# Varying a nanobody against phosphoribosyl-ATP pyrophosphatase

The target is phosphoribosyl-ATP pyrophosphatase from Alphaproteobacteria.

Target sequence: MHSFSLDDLAAIISARAQSTASSSYTKSLLEAGPGRAAKKFGEEAVELVIAAVEGKRPEIVSEAADVLYHLLVLLASRGVTLDEALAELERRTSQSGHEEKAARPGAKSAAR

Starting nanobody, numbered sequentially along the chain: QVQLVETGGGLVQTGGSLRLSCKASGRTFDLVGMGWFRQAPGKERDFVAKIFLPTGKTTYADSVKGRFTISRDNASNMVYLLMNNLKPEDTAVYYCAAVELRIGPERLLERTEYWGQGTQVTVSS

Co-folded model of the target and the binder:
């Protein structure tokens, strides 16, 4: 199996959201509305914080995975895609000019 | 709870073509991937091709790229491997594999692999 990505996870979530199967956990979260998805994300985020403070690597990895899943479900509950979030991060990186030094539009401002 | 059955193996001459089929049955709702692996005598099981079911994205081993094609029938839980321009080095038992990813209310992501029984492909000189 080659590397699993957040794009793969987003695709799984999207497929499960459109499923007609009666036992889809993803679909049940989305049907309950953004409030339920937000509550689950917050709970997982707190569990990750606790795991990180306790320092047990398997628990940190497990809770991090749960956080990533519920983050994407929360975004989907409002029709926001992973790509939109990544595009915003990319925009911030490009505005810093770190990766486009030669053609930096703020060459005058970069002298500050 | 997923069963995989391969068909389509056999004997073929060098340069020939063969199509393998894999039928997935049982609780297939949570499958996220299907693919093909092969094992030649005295060697380890090697990756051949896979398809990511949510998007249809395909991936191939370098040794088969351009000659083999993986495809699926969305309605029937069938995955196919069309093998063109076969070489003696392609001789192996070919296995269908599937990956299930269950997402449950306990927040546990459970990955399970399923394997078929294998079908023999023999490419003669």
């Amino acid at each position: 199996m080659h590397s699993f990505s957040l794009d793969d996870l987003a695709a799984i979530i999207s497929a499960r959201a459109q499923s007609t199967a009666s036992s889809s956990y993803t679909k049940s979260l989305l049907e309950a509305g953004p409030g339920r998805a937000a509550k689950k994300f917050g709970e997982e985020a707190v569990e990750l914080v606790i795991a990180a403070v306790e320092g047990k690597r398997p628990e940190i990895v497990s809770e991090a995975a749960d956080v990533l899943y519920h983050l994407l479900v929360l975004l989907a509950s409002r029709g926001v895609t992973l790509d939109e979030a990544l595009a915003e991060l990319e925009r911030r990186t490009s505005q810093s000019g770190h990766e486009e030094k030669a053609a930096r539009p703020g060459a005058k401002s970069a002298a500050r | 709870q997923v069963q995989l059955v391969e068909t389509g193996g056999g004997l073929v001459q060098t340069g020939g073509s063969l199509r393998l089929s894999c039928k997935a049955s049982g609780r297939t709702f949570d499958l996220v991937g299907m693919g093909w692996f092969r094992q030649a005598p005295g060697k380890e099981r090697d990756f051949v091709a896979k398809i990511f079911l949510p998007t249809g994205k395909t991936t191939y081993a370098d040794s088969v790229k351009g000659r083999f094609t993986i495809s699926r029938d969305n309605a029937s839980n069938m995955v196919y491997l069309l093998m063109n321009n076969l070489k003696p080095e392609d001789t192996a038992v070919y296995y269908c594999a599937a990956v299930e990813l269950r997402i449950g209310p306990e927040r546990l992501l459970e990955r399970t692999e399923y394997w078929g029984q294998g079908t023999q492909v023999t490419v003669s000189s």

None of these binders has been made or tested, and every structure and binding effect is a prediction.

## Variant 1: F52K

The predicted verdict on F52K is reduced binding. The replacement trades an aromatic ring in the binder's CDR2 for a flexible, positively charged chain. Neither design has a reliable pose on the target, so no contact can explain the loss. The starting nanobody remains the best design so far.

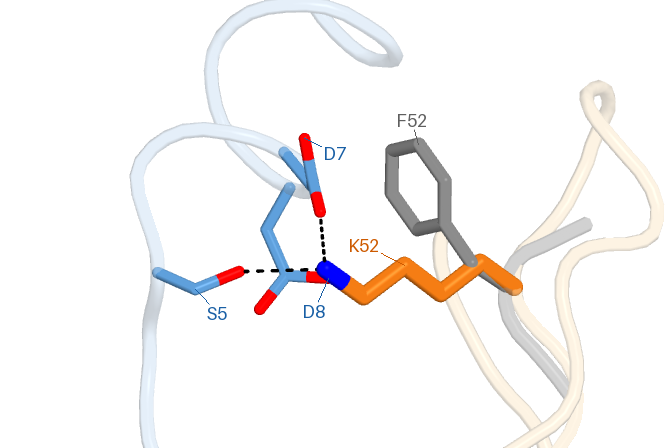
F52K near target Ser5, Asp7 and Asp8, with the old binder overlaid on the new pose, the old side chain gray, the new one orange and target residues blue. Dashes in these pictures mark polar contacts in a single prediction; the text goes by what most predictions agree on, which may be fewer bonds.

## Variant 2: R107M and L109V

Status of R107M with L109V: predicted affinity roughly retained from the best design so far. CDR3 loses a positive charge at 107 and gets a smaller hydrophobic side chain at 109. Placement on the target remains uncertain, and neither replacement is kept.

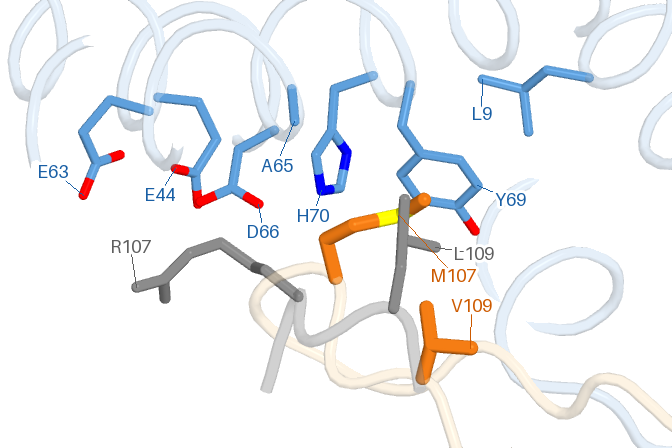
R107M and L109V, with target residues including Leu9, Asp66 and Tyr69.

## Variant 3: P54M, G104V and P105W

As long as P54M, G104V and P105W are included, the binder is expected to underperform the best design so far. Proline restricts a backbone and glycine frees it, so these replacements could reshape both CDR2 and CDR3. No trustworthy pose is available to test that idea, and all three are dropped.

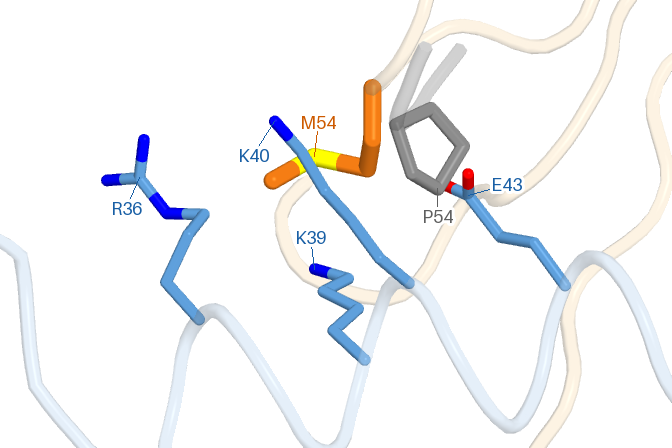
P54M with target Arg36, Lys39, Lys40 and Glu43, the old binder overlaid on the new pose.

## Variant 4: P54V and R111L

Following P54V and R111L, the modelled complex is less stable. CDR2 loses a proline and CDR3 exchanges a charge for a hydrophobic group. With the pose still unresolved, the cause is unclear, and the starting nanobody stays.

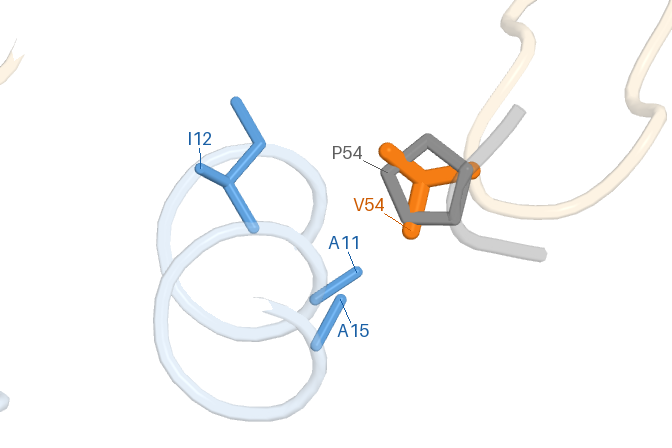
P54V with target Ala11, Ile12 and Ala15.

## Variant 5: P54W and G104V

With P54W and G104V, the nanobody is predicted to rank below the best design so far as a binder. Both add bulk to the loops, and there are again no dependable contacts to interpret. Each replacement of binder Pro54 has come with other changes, so its own share is unknown. The pair is discarded.

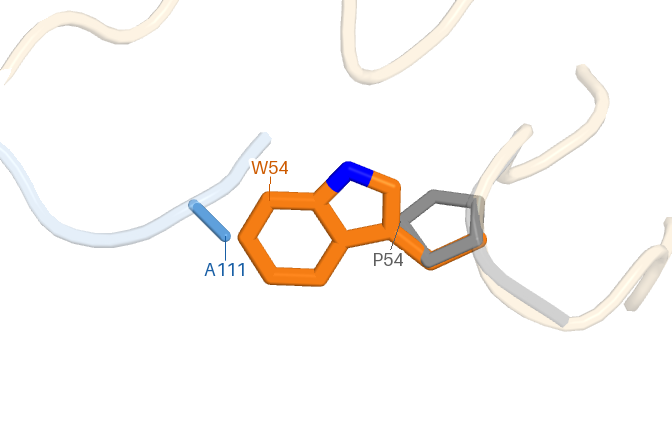
P54W with target Ala111, the old binder overlaid on the new pose.

## Variant 6: D30G, K57R and R107P

Predicted outcome of D30G, K57R and R107P: the trio stabilizes the complex with the target. A credible pose now appears. In CDR1, the backbone of Gly30 hydrogen-bonds to target Arg16. In CDR2, Arg57 forms a salt bridge with target Asp8 and both touches and hydrogen-bonds to target His2. Pro107 in CDR3 has no consistent contact.

Glycine may let the backbone approach Arg16, arginine's broad charged tip suits two partners, and proline may stiffen its loop. The credit cannot be divided, and all three are carried forward.

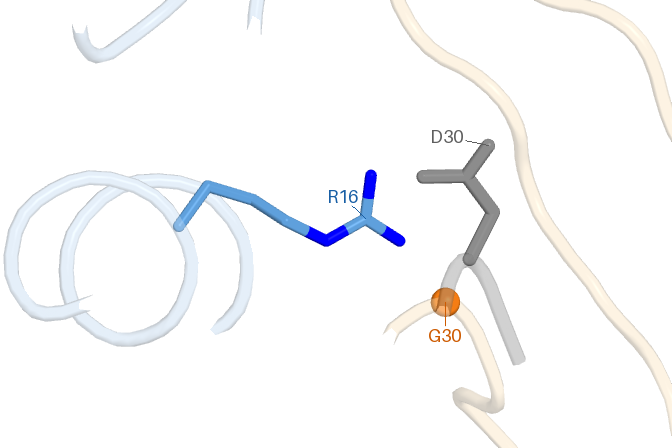
D30G with target Arg16.

## Variant 7: L108N

The computed verdict on L108N is greatly improved binding. In CDR3, Leu108 lies against target Tyr25, Asp66 and Tyr69, whereas Asn108 keeps only the last two. Elsewhere, binder Phe29 gains contact with target Ser24, and binder Leu109 with Tyr69.

A polar amide plausibly suits the neighborhood of an aspartate better than leucine does, and may let nearby residues settle onto the target. This variant becomes the best design so far.

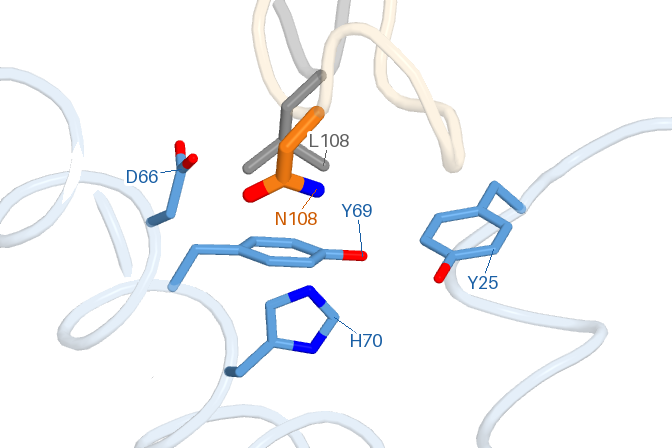
L108N with target Tyr25, Asp66, Tyr69 and His70.

## Variant 8: V32A and T59V

Status of V32A with T59V: predicted affinity sharply diminished versus the best design so far. Before the change, Val32 in CDR1 rests on target Ile12, while Thr59 in CDR2 has no lasting contact. Afterward, the pose is unreliable. Shortening valine may leave a gap in hydrophobic packing, though T59V could also contribute. Both are dropped.

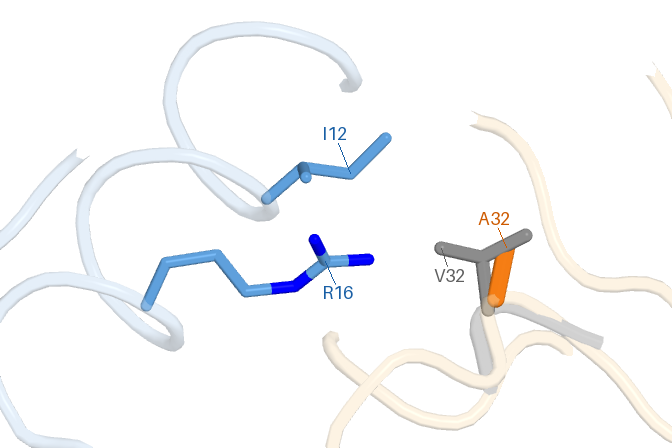
V32A with target Ile12 and Arg16, the variant overlaid on the earlier design's pose.

## Variant 9: G104A

As long as G104A is included, the binder is predicted to fall far short of the best design so far. Glycine and alanine at this CDR3 position both merely graze target Tyr25, so the contacts do not explain the loss. The loop may need a backbone shape that glycine adopts most easily. Gly104 stays.

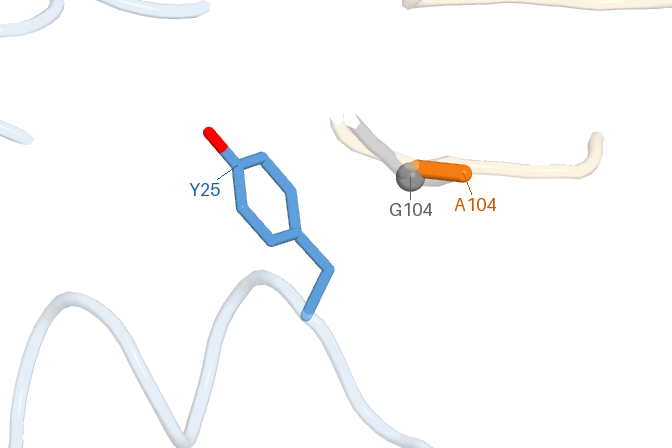
G104A with target Tyr25.

## Variant 10: G30W and P105E

Following G30W and P105E, the modelled complex is much less stable. Binder Gly30 offers a backbone hydrogen bond to target Arg16, and binder Pro105 sits against target Tyr25, but the variant has no dependable pose. Tryptophan may crowd the first contact, and glutamate may be a poor substitute for proline's nonpolar ring at the second. Neither is kept.

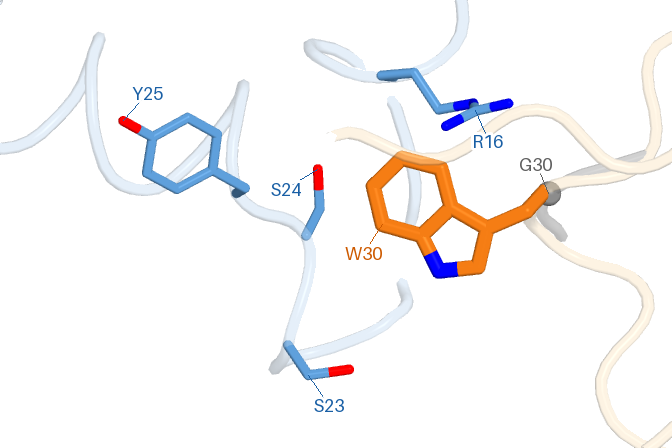
G30W with target Arg16, Ser23, Ser24 and Tyr25, the variant overlaid on the earlier design's pose.

## Variant 11: F29Y and F52W

With F29Y and F52W, the nanobody is expected to rank far below the best design so far as a binder. Binder Phe29 touches target Arg16, Ala21 and Ser24, and binder Phe52 covers target Asp8 and Ile12. With both enlarged, the placement becomes uncertain. Staying aromatic is apparently not enough, perhaps because one site lacks room. The pair is set aside.

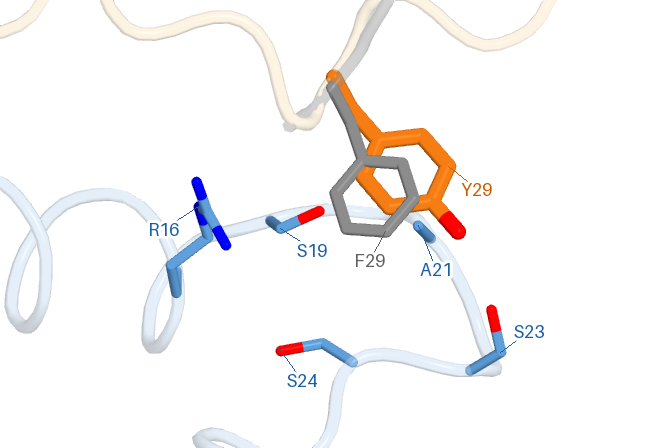
F29Y with target residues including Arg16, Ala21 and Ser24, the variant overlaid on the earlier design's pose.

## Variant 12: F52K

Predicted outcome of F52K, now on the best design so far: it strongly destabilizes the complex. The binder gives up its ring against target Asp8 and Ile12 and no longer has a reliable pose. Lysine could in principle pair with Asp8, but the result suggests that covering Ile12 matters more. This agrees with variant 1, and Phe52 stays.

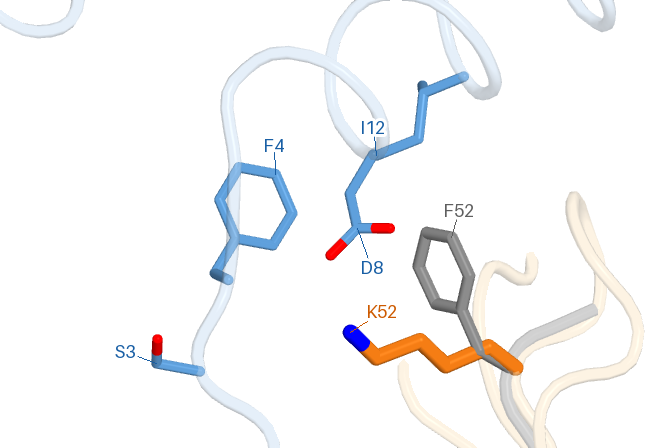
F52K with target Ser3, Phe4, Asp8 and Ile12, the variant overlaid on the earlier design's pose.

## Variant 13: F29G and P105I

The predicted verdict on F29G with P105I is severely reduced binding. F29G removes the side chain that meets target Arg16, Ala21 and Ser24, and P105I replaces the proline beside target Tyr25. No convincing pose remains. Lost packing, looser loops or both may be responsible, and neither replacement is carried forward.

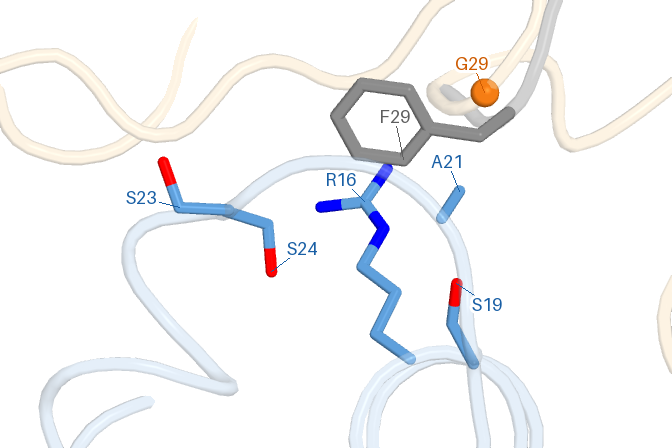
F29G with target Arg16, Ser19, Ala21, Ser23 and Ser24.

## Variant 14: G104D and N108P

Status of G104D with N108P: computed affinity greatly diminished versus the best design so far. Binder Gly104 only brushes target Tyr25, while binder Asn108 contacts target Asp66 and Tyr69. The variant cannot be placed with confidence. Both replacements restrict the CDR3 backbone and could distort it, so their roles cannot be separated. Both are dropped.

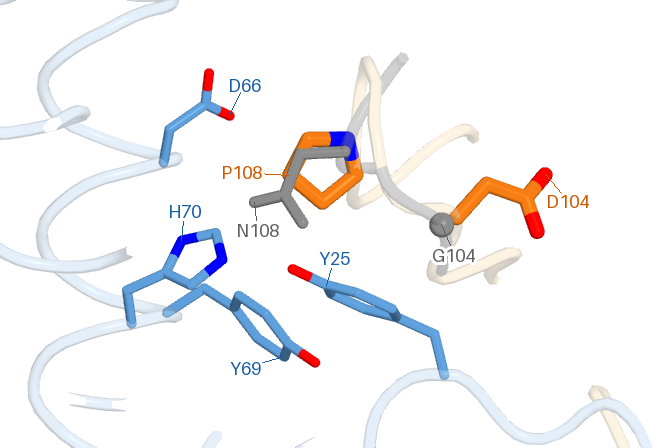
G104D and N108P with target Tyr25, Asp66, Tyr69 and His70.

## Variant 15: G104Y

As long as G104Y is included, the binder is expected to trail the best design so far by a wide margin. The new ring still only skims target Tyr25. Meanwhile, binder Leu101 loses its packing on target Ile12, and binder Asn108 loses target Tyr69. Since small alanine also fares badly here, loop shape is a likelier explanation than bulk alone. Gly104 is retained.

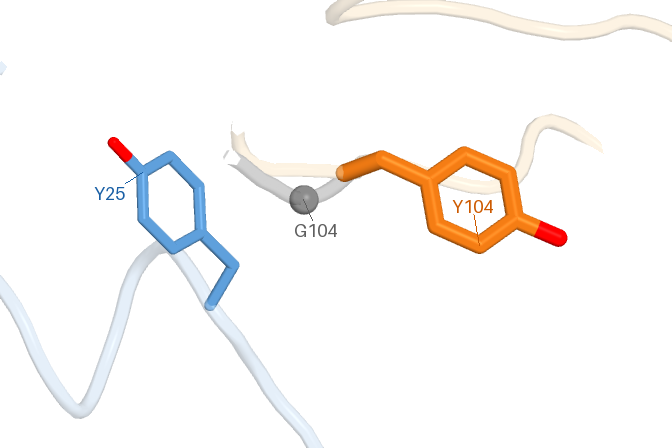
G104Y with target Tyr25.

## Variant 16: F29M and L109F

Following F29M and L109F, the modelled complex is more stable. The pose shifts, and binder Met29 touches target Ser19 in place of Arg16, Ala21 and Ser24. Binder Phe109 keeps the contact with target Tyr69 and exchanges Ala65 for Leu9, a pairing that suits a broad nonpolar ring.

Elsewhere, binder Ile103 gains a backbone-to-backbone hydrogen bond with target Tyr25. Binder Glu106 gains a salt bridge with target Lys40, though it also nears the like-charged Glu44. Binder Asn108 leaves Asp66 and Tyr69. The benefit may come from this whole rearrangement and cannot be assigned to either replacement. Both are carried forward.

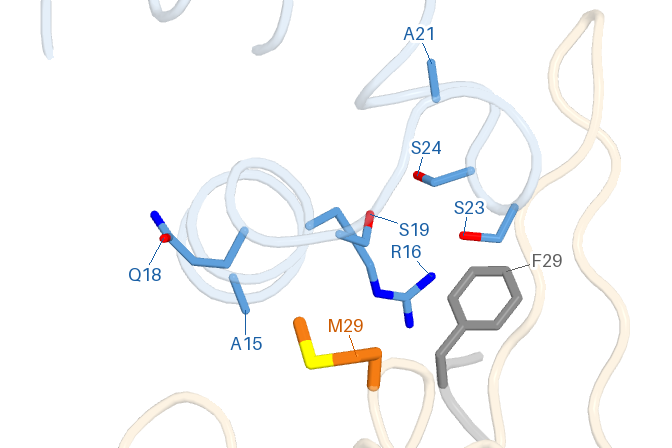
F29M with target residues including Arg16, Ser19, Ala21 and Ser24.

## Variant 17: P54L, L101D and F109Y

With P54L, L101D and F109Y, the nanobody is predicted to rank far below the best design so far as a binder. Binder Pro54 lies on target Ala11 and Ile12. Binder Leu101 also meets Ile12, and its backbone hydrogen-bonds to target Arg16. Binder Phe109 contacts target Leu9 and Tyr69.

The variant loses its dependable pose. A charge beside Ile12 is a plausible cause, but so are a looser CDR2 and a hydroxyl near Leu9. None of the three is kept.

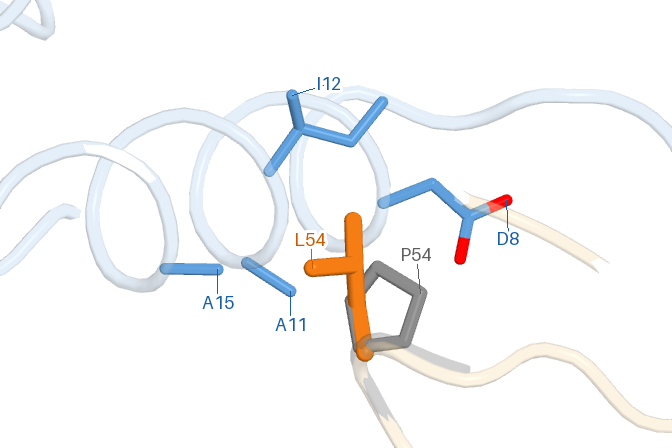
P54L with target Asp8, Ala11, Ile12 and Ala15, the variant overlaid on the earlier design's pose.

## The final design

The best design overall is variant 16, which carries F29M, D30G, K57R, R107P, L108N and L109F. It is predicted to bind far better than the starting nanobody, with moderate confidence in the modelled interface.

Final sequence: QVQLVETGGGLVQTGGSLRLSCKASGRTMGLVGMGWFRQAPGKERDFVAKIFLPTGRTTYADSVKGRFTISRDNASNMVYLLMNNLKPEDTAVYYCAAVELRIGPEPNFERTEYWGQGTQVTVSS

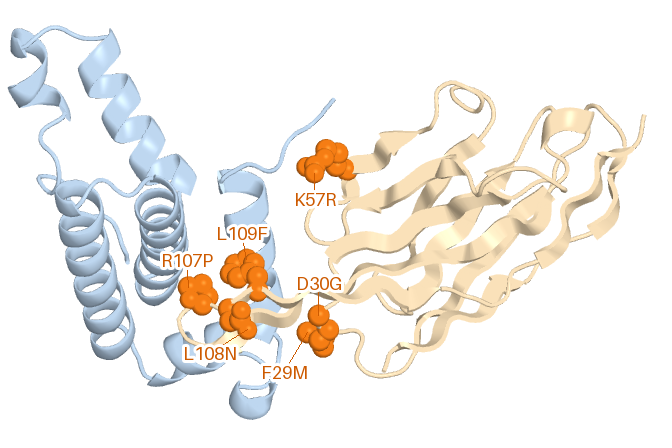
The whole final complex, with the target pale blue, the binder pale orange and side chains that differ from the start as orange spheres.

## What this target wants

The predictions favor nonpolar cover for the target's helical residue Ile12, supplied by binder Val32, Phe52, Pro54 and Leu101. Phe52 has the clearest support, because it is the only one replaced alone. A second patch takes rings and hydrophobic side chains: binder Pro105 and Pro107 meet target Tyr25, binder Ile103, Pro107 and Phe109 meet Tyr69, and Phe109 also reaches Leu9. Binder Met29 adds a contact with the target's loop residue Ser19.

Polar contacts complete the modelled interface. Binder Arg57 engages target His2 and Asp8, and binder Glu106 pairs with Lys40, although nearby Glu44 may offset that. Backbone hydrogen bonds join binder Gly30 and Leu101 to target Arg16, and binder Ile103 to Tyr25.

The predictions also favor glycine at binder position 104 and asparagine over leucine at 108, though the latter comparison precedes the shift in pose. They argue most clearly against a side chain at 104 or lysine at 52. More tentatively, since the evidence comes from combined replacements, avoid bulk at 30, loss of the prolines at 54 and 105, and smaller or charged side chains against target Ile12.